The target is a DUF721 domain-containing protein from Gammaproteobacteria, possibly a single domain of it, and the binder is a nanobody of 114 residues.

Target sequence: MSFIKLKTILHSKGNDTLDSLLQRVKDIQRLQHIVMESFDRETASHIVGCNIDDGGKLIILCDSGSWQSKIRFSQETVLNHVRKKYPFVTFCEVKVSMKSMKKNVQP

Starting nanobody: QVQLQESGGGLVQAGGSLRLSCAASGSVSSTDIMGWYRQAPGKQREFVAISTEDEIKYAGSVKGRFTISRDNAKNTVYLQMNSLEPEDTAVYYCNVQQDGRWYWGQGTQVTVSA

Structure prediction before any mutation:
């Protein structure tokens, strides 16, 4: 039996659980920063979340229907910025978050 | 400028196989990203597979059944599709990404019957 093989397996299982959650948080934060850079500060403050699904769709969550419409107007610019790091992304969907108590990046 | 032509689509029964080809014309380099996307009726175009210089990525729905490959000497990308299911029915589009620009082919229809 190899110490290296057993240690690698144990670290992968334990590290995959915690490390993968931590890496996912970092990836989501990086994605959200890229998305917010496509907008002025006021518009960006209404973005409450971002993700990319398995089909390559960028999902942007915002806090109201009026901001949903404004963000949609800039979809191509956002997609171009995101594609620099995530080249498989093709579409953007802007959704309104129903979580009224969740803080977004508002001043 | 890059022009793309897909071929190899058709009608096939579930469980069958097809191989798609996409020939790229113009100035294409081995460092350019080539890939496949698909669009089923009433749905948005979705990611299937990409090949970069360093890695290959697949959508979860096709992983293990589809294989992307490329022949850089011919500027051609392939999609081998095995174990086809009716849910794979779509127009399949070739994609090349070069210098931040996205180029699309006209698409080739794949129809999988039960």
């Amino acid at each position: 039996m190899s110490f290296i093989k057993l240690k690698t397996i144990l670290h992968s299982k334990g590290n995959d659980t915690l490390d993968s959650l931590l890496q996912r948080v970092k990836d989501i934060q990086r994605l959200q920063h890229i998305v917010m850079e496509s907008f002025d500060r006021e518009t960006a403050s209404h973005i409450v979340g971002c993700n990319i699904d398995d089909g390559g769709k960028l999902i942007i969550l915002c806090d109201s229907g009026s901001w949903q419409s404004k963000i949609r107007f800039s979809q191509e610019t956002v997609l171009n910025h995101v594609r620099k790091k995530y080249p498989f992304v093709t579409f953007c969907e802007v959704k309104v978050s129903m979580k009224s108590m969740k803080k977004n990046v508002q001043p | 400028q890059v022009q793309l032509q897909e071929s190899g689509g058709g009608l096939v029964q579930a469980g069958g196989s097809l191989r798609l080809s996409c020939a790229a014309s113009g100035s294409v380099s081995s460092t350019d990203i080539m890939g496949w996307y698909r669009q089923a009726p009433g749905k948005q175009r979705e990611f299937v597979a990409i090949s970069t210089e360093d890695e290959i990525k697949y959508a979860g729905s096709v992983k293990g059944r589809f294989t992307i490959s490329r022949d850089n000497a011919k500027n051609t990308v392939y999609l081998q599709m095995n174990s086809l299911e009716p849910e794979d029915t779509a127009v399949y589009y070739c994609n090349v990404q070069q210098d931040g620009r996205w180029y699309w082919g006209q698409g080739t229809q794949v129809t999988v019957s039960a």

The site centres on the target's P87, F88, V89 and T90, a largely nonpolar loop with backbone groups available for hydrogen bonding. Nearby lie a helix bearing N80 and R83, a loop with D54 and G55, and strand residues K57 and F91. Numbering is sequential along each chain rather than by an antibody scheme. Every structure and every change in binding described here is computed, not measured.

Problem. The first mutant combines I33R in CDR1 with I56L and A59N in CDR2. How does it compare with the start?

Solution. The predicted effect is negative. Originally, I33 rests against the target's P87, A59 grazes its D54, and I56 has no lasting contact. The mutant cannot be placed reliably on the target, so no single change can be blamed.

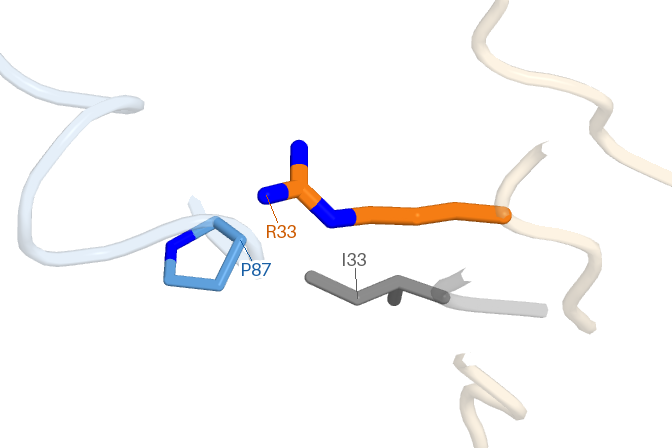
I33R beside the target's P87, with the old side chain gray, the new one orange and the target blue. Here and below, any dashes link polar atoms that lie close in one sampled model; the text counts only contacts that most of the models share.

Problem. Again from the start, what happens with I33R, I56L and the CDR2 change I50L?

Solution. The predicted effect is strongly negative. I33 and I50 cover the target's P87 and F88, respectively. Altering both may disturb that nonpolar fit, but the mutant's position is too uncertain to tell.

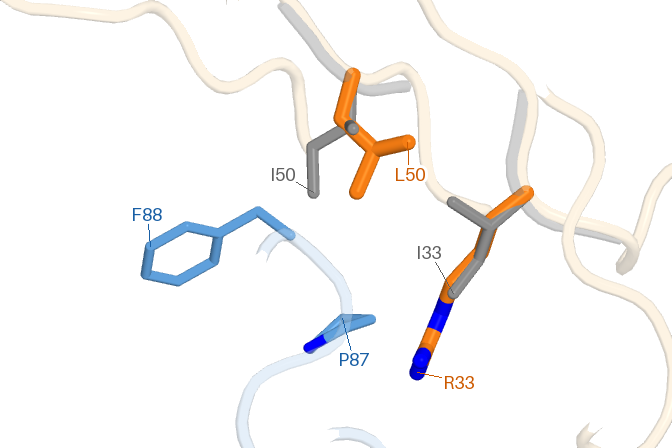
I50L and I33R near the target's P87 and F88, overlaid on the earlier pose.

Problem. What if I33R comes with G100T and W102L in CDR3?

Solution. Here the predicted effect is positive. R33 keeps the contact with the target's P87 and adds a hydrogen bond to its R83 backbone, as suits a long side chain tipped with donors. T100 reaches the target's N80, where glycine made no steady contact, and L102 takes over tryptophan's place against R83 and T90. Elsewhere, the binder's Q44 gains a hydrogen bond to the target's K57, and the binder's T52 meets P87. Credit belongs to the changes as a set, and all three are carried forward.

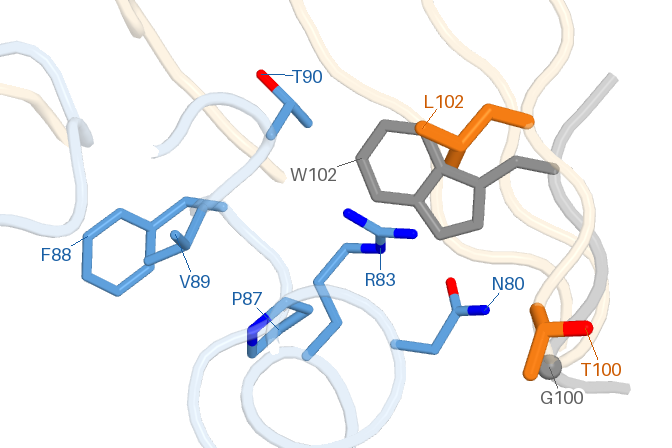
W102L and G100T with the target's N80, R83 and T90.

Problem. How does the best design so far respond to R33K, T100Y and L102I?

Solution. The predicted effect is sharply negative, and no dependable binding arrangement emerges. Lysine may not reproduce arginine's bond to the target's R83 backbone, tyrosine may crowd N80, and isoleucine may fit differently against R83 and T90. Any of these could contribute.

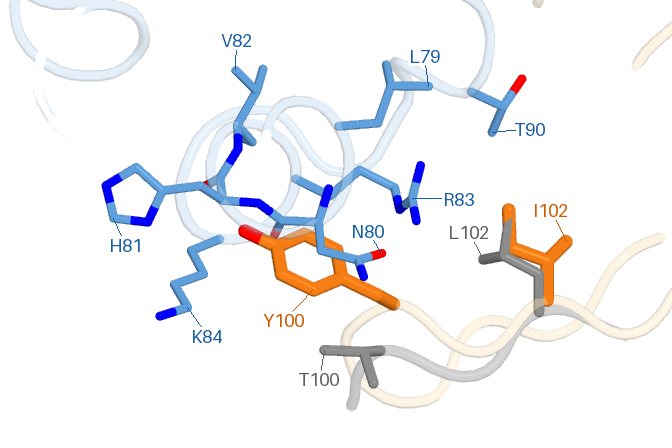
T100Y and L102I near the target's N80, R83 and T90, overlaid on the earlier pose.

Problem. What follows from I50T and A59S in CDR2, together with T100F?

Solution. A large negative effect is predicted, with the placement left unresolved. I50 now lies against the target's P87 and F88, and threonine offers them less nonpolar surface. Phenylalanine also adds bulk beside the target's N80, while A59 has only a faint contact with D54 to lose.

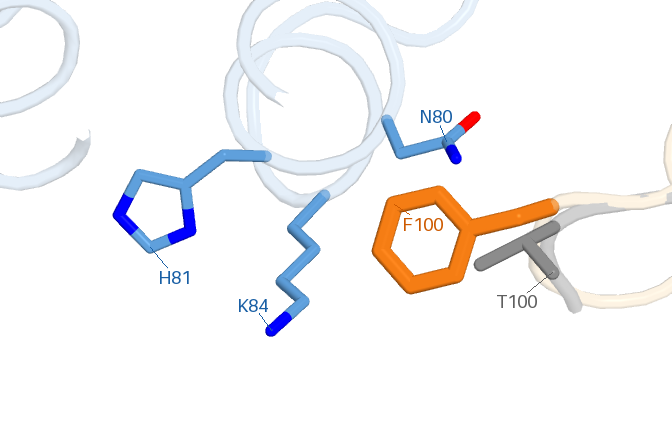
T100F near the target's N80, H81 and K84, overlaid on the earlier pose.

Problem. How do the binder's CDR2 changes T52N and K57R fare alongside L102I?

Solution. The predicted effect is heavily negative. The original side chains touch the target's P87, F88, and R83 with T90, respectively. The replacements look conservative, yet the complex becomes uncertain, so similar chemistry does not guarantee a similar fit.

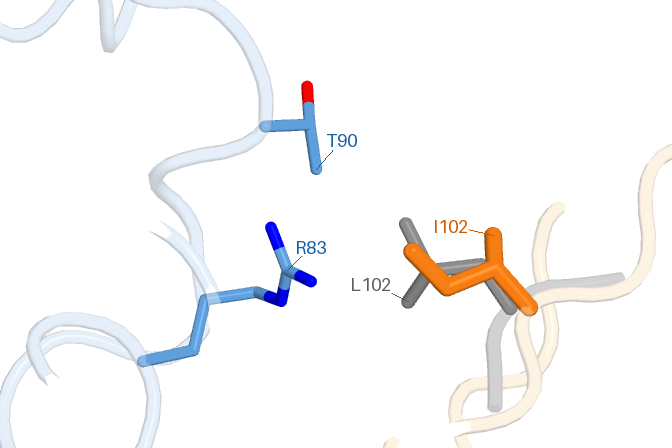
L102I near the target's R83 and T90, overlaid on the earlier pose.

Problem. What do R33Y, T100Y and the CDR3 change Q97D do?

Solution. Their predicted effect is strongly negative, and the binder finds no settled position. R33 and Q97 hydrogen-bond to the target's backbone at R83 and P87. Aspartate is shorter than glutamine and normally cannot donate such a bond, so lost anchoring is plausible, though neither tyrosine can be excluded as a cause.

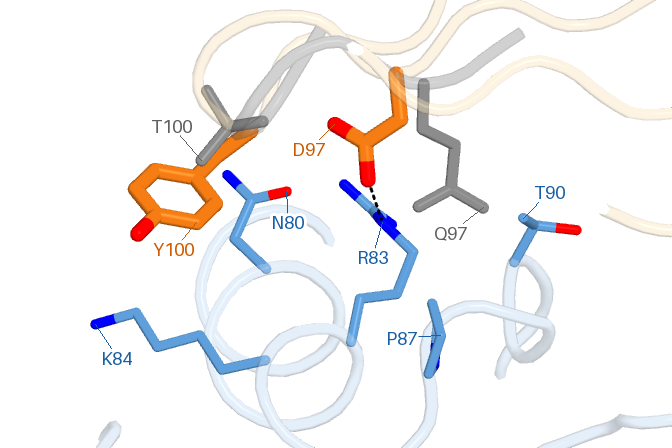
T100Y and Q97D with the target's N80, R83 and P87.

Problem. What is the effect of K57Y alone, in the binder's CDR2?

Solution. The predicted effect is positive. Lysine touches the target's F88, whereas tyrosine spans both P87 and F88. An aromatic face suits proline and phenylalanine rings, which probably explains the gain, even though the binder's I50 loses touch with F88. Y57 joins the best design so far.

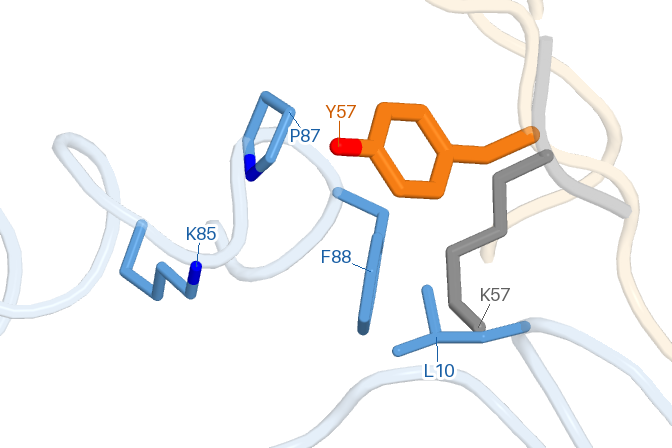
K57Y with the target's K85, P87 and F88.

Problem. With Y57 in place, how does a mutant with T52H, T100Y and L102D behave?

Solution. The prediction is a large negative effect, without a trustworthy complex. The changes enlarge the side chains facing the target's P87 and N80 and put a charge where leucine meets R83 and T90. Aspartate might in principle pair with R83, but no benefit is apparent in this combination.

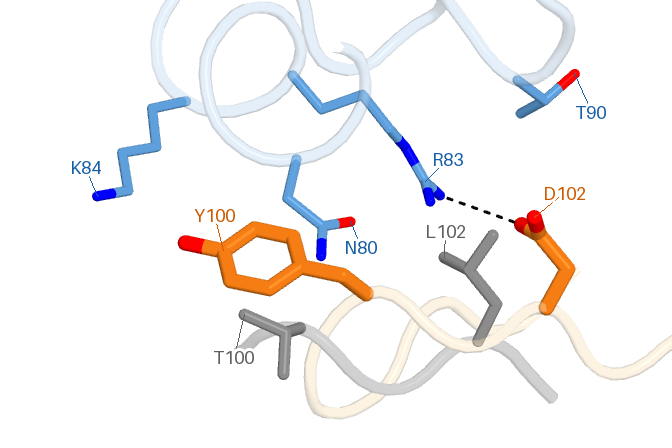
T100Y and L102D with the target's N80, R83 and T90.

Problem. What does Y57N do by itself?

Solution. Its predicted effect is strongly negative, and the binder's placement becomes unreliable. Short, polar asparagine probably cannot cover the target's P87 and F88 as tyrosine does, or even offer the carbon chain of the original lysine.

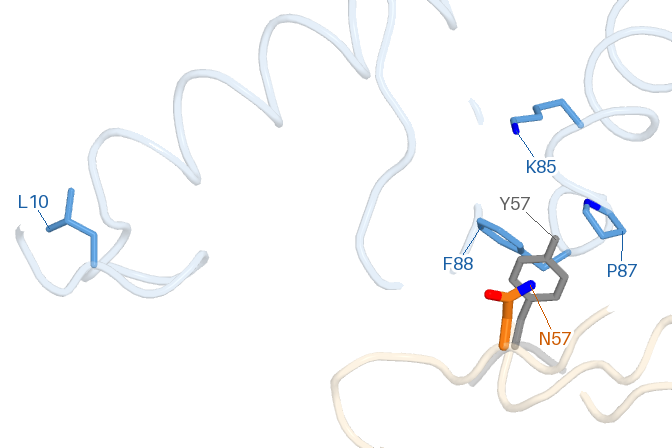
Y57N with the target's K85, P87 and F88.

Problem. How about Y57E, T100N and L102F together?

Solution. The predicted effect is steeply negative, with no clear docking position. Glutamate replaces the ring over the target's P87 and F88 with a charge, a likely cost. The changes facing its N80, R83 and T90 cannot be judged separately.

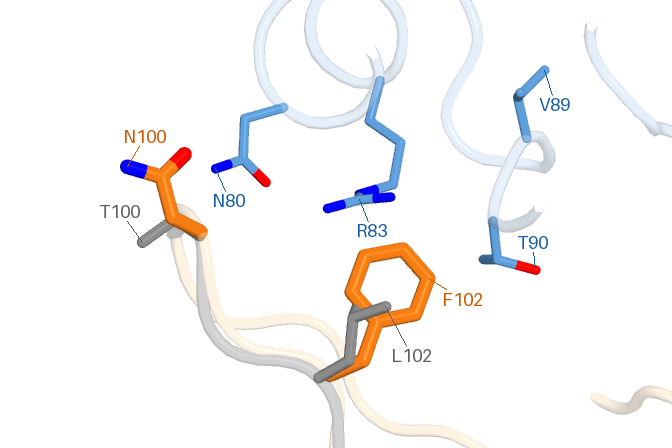
L102F and T100N near the target's N80, R83 and T90, overlaid on the earlier pose.

Problem. What does I56L do on its own?

Solution. The predicted effect is essentially neutral. Neither side chain makes steady contact with the target, so the swap presumably leaves the interface alone. The best design so far retains I56.

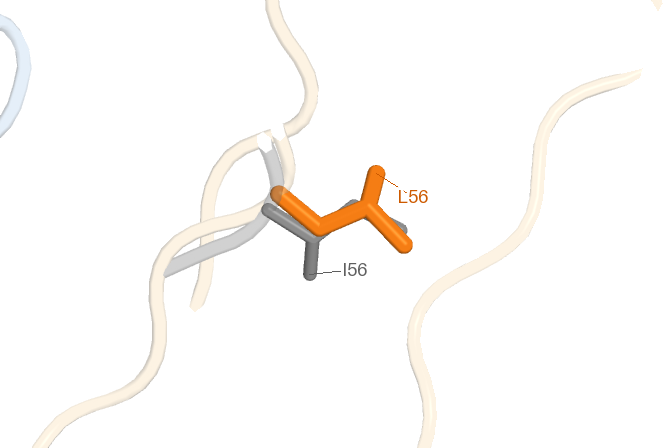
I56L, with no target residue close enough to be drawn.

Problem. How does CDR2 respond to I50F, Y57F and A59E?

Solution. A strongly negative effect is predicted, and the mutant cannot be positioned with confidence. I50 and Y57 both meet the target's P87, so a larger residue at 50 may crowd the patch. Glutamate at 59 could also repel the target's D54. Whether tyrosine's hydroxyl matters remains open.

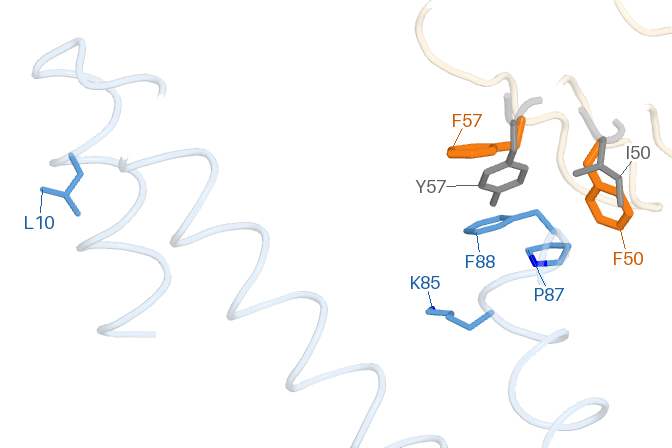
Y57F and I50F with the target's P87 and F88.

Problem. What comes of Y57E and Y58R in CDR2, plus T100S?

Solution. The predicted effect is severely negative, leaving the binding arrangement in doubt. Losing the ring against the target's P87 and F88 is again a likely factor. However, serine also trims the side chain touching N80, and Y58, though without steady target contact, may support the binder's own fold.

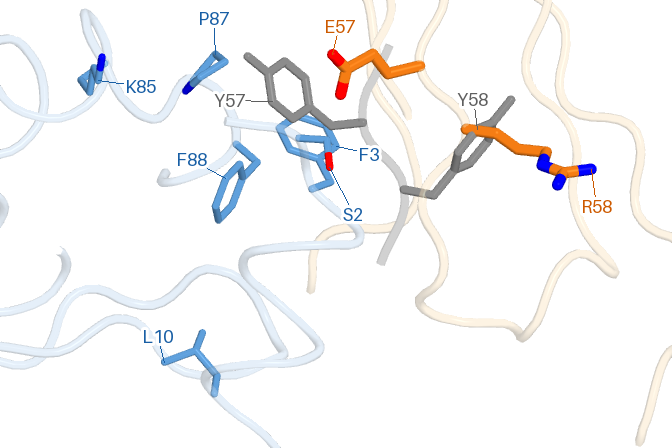
Y57E and Y58R with the target's F3, P87 and F88.

Problem. What happens when I50L, I56L and A59N are made in the best design so far?

Solution. The predicted effect is positive. L50 reaches both the target's P87 and F88, where isoleucine now reaches only P87. N59 uses its amide to hydrogen-bond to the target's D54 backbone, which alanine's side chain cannot do. L56 stays out of contact and was neutral alone, so the gain probably comes from the other two. All three are kept. Each also appeared in an early mutant that fared worse, which suggests that a change's value depends on the sequence around it.

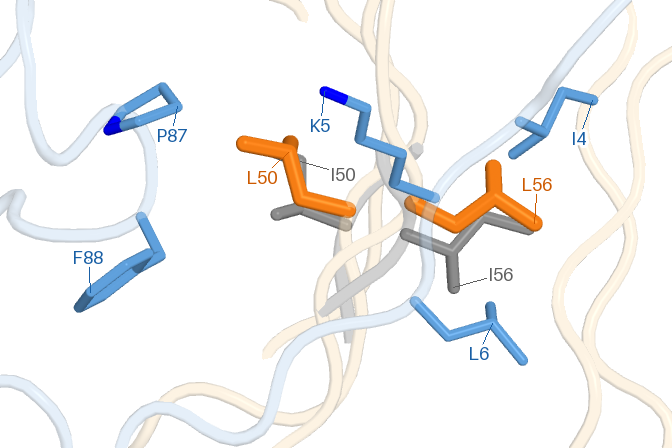
I50L and I56L with the target's K5, P87 and F88.

Problem. What is the result of T52Y alone?

Solution. The predicted effect is strongly negative. Tyrosine touches the target's P87 just as threonine does, so the contacts do not explain the drop. The larger ring may fit poorly among the binder residues already gathered there.

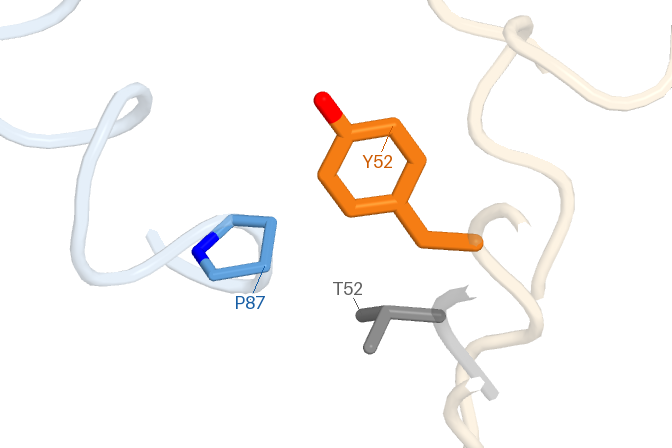
T52Y beside the target's P87.

Problem. And what of Q97R by itself?

Solution. This has a large negative predicted effect. Glutamine's hydrogen bond to the target's P87 backbone disappears, and arginine sits against the target's R83, bringing positive charges together. The binder's T100 leaves N80, and its L102 leaves R83 and T90. Repulsion and bulk probably displace CDR3, and a new hydrogen bond from the binder's Y37 to T90 does not compensate.

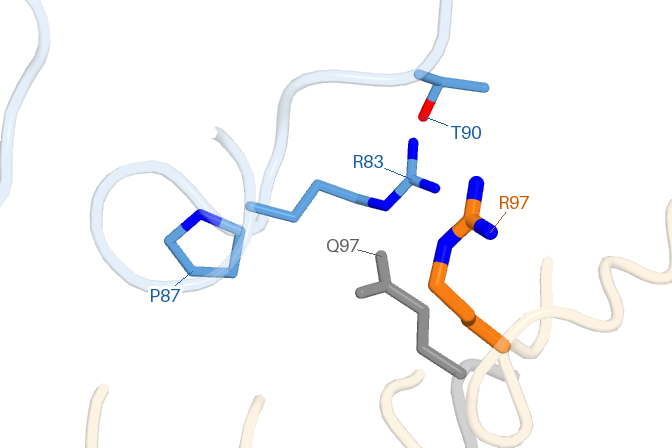
Q97R with the target's R83, P87 and T90.

Problem. How does a mutant with L50I, L56M and Y57D fare?

Solution. The predicted effect is deeply negative, with no reliable placement. L50 and Y57 jointly cover the target's P87 and F88, while L56 has no steady contact. Isoleucine at 50 worked in earlier designs, so the short, charged aspartate is the leading suspect.

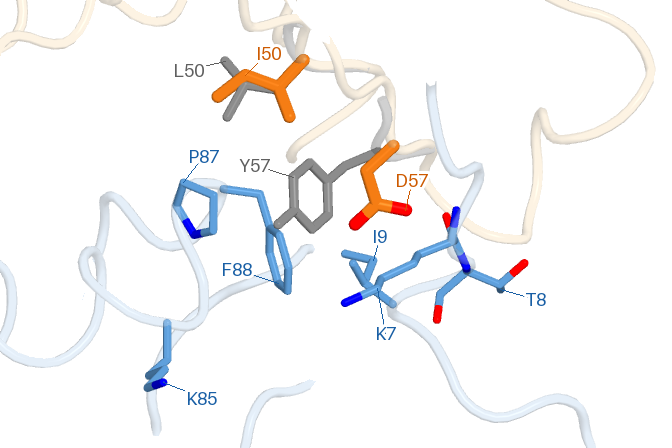
Y57D and L50I near the target's P87 and F88, overlaid on the earlier pose.

Problem. What do R33H, Y58L and the CDR3 change N95G produce?

Solution. The predicted effect is strongly negative. H33 loses the bond to the target's R83 backbone and only brushes P87, and G95 gives up a faint contact with T90. Meanwhile, L58 forms backbone hydrogen bonds with the target's K7 and I9, and the binder's F47 meets L10. These contacts suggest a rearranged interface that does not repay the losses.

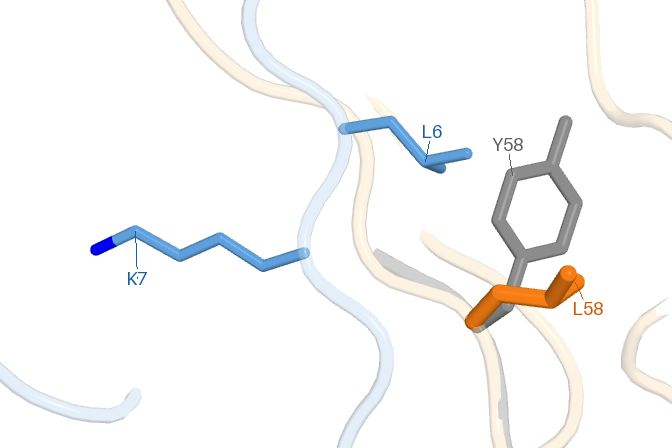
Y58L with the target's L6 and K7.

The best design overall carries I33R, I50L, I56L, K57Y, A59N, G100T and W102L. Its predicted binding is far better than that of the start, and its interface is modelled with confidence.

Final nanobody: QVQLQESGGGLVQAGGSLRLSCAASGSVSSTDRMGWYRQAPGKQREFVALSTEDELYYNGSVKGRFTISRDNAKNTVYLQMNSLEPEDTAVYYCNVQQDTRLYWGQGTQVTVSA

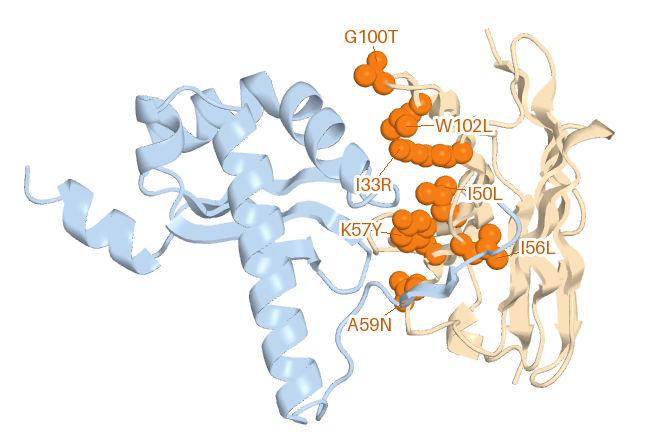
The final complex, with the target pale blue, the binder pale orange and the changed side chains as orange spheres.

The predictions favor a binder that covers the target's P87 and F88 with an aromatic ring at 57 and an aliphatic side chain at 50, with a small threonine at 52 beside them. Around this patch they favor hydrogen bonds to the target's backbone, from R33 to R83, Q97 to P87 and N59 to D54. In CDR3, the modestly sized T100 and L102 suit the target's N80, R83 and T90, although neither was tested alone. The framework also carries contacts, none probed by mutation: Y37 and F47 bond to the target's backbone at F88 and G55, Q44 bonds to its K57, and R45 and W104 lie against its F91.

The clearest things to avoid, by these predictions, are a short polar residue at 57, a bulky ring at 52 and arginine at 97, next to the target's R83. Acids at 57 and aromatics at 100 also fare poorly, though they appear only alongside other changes.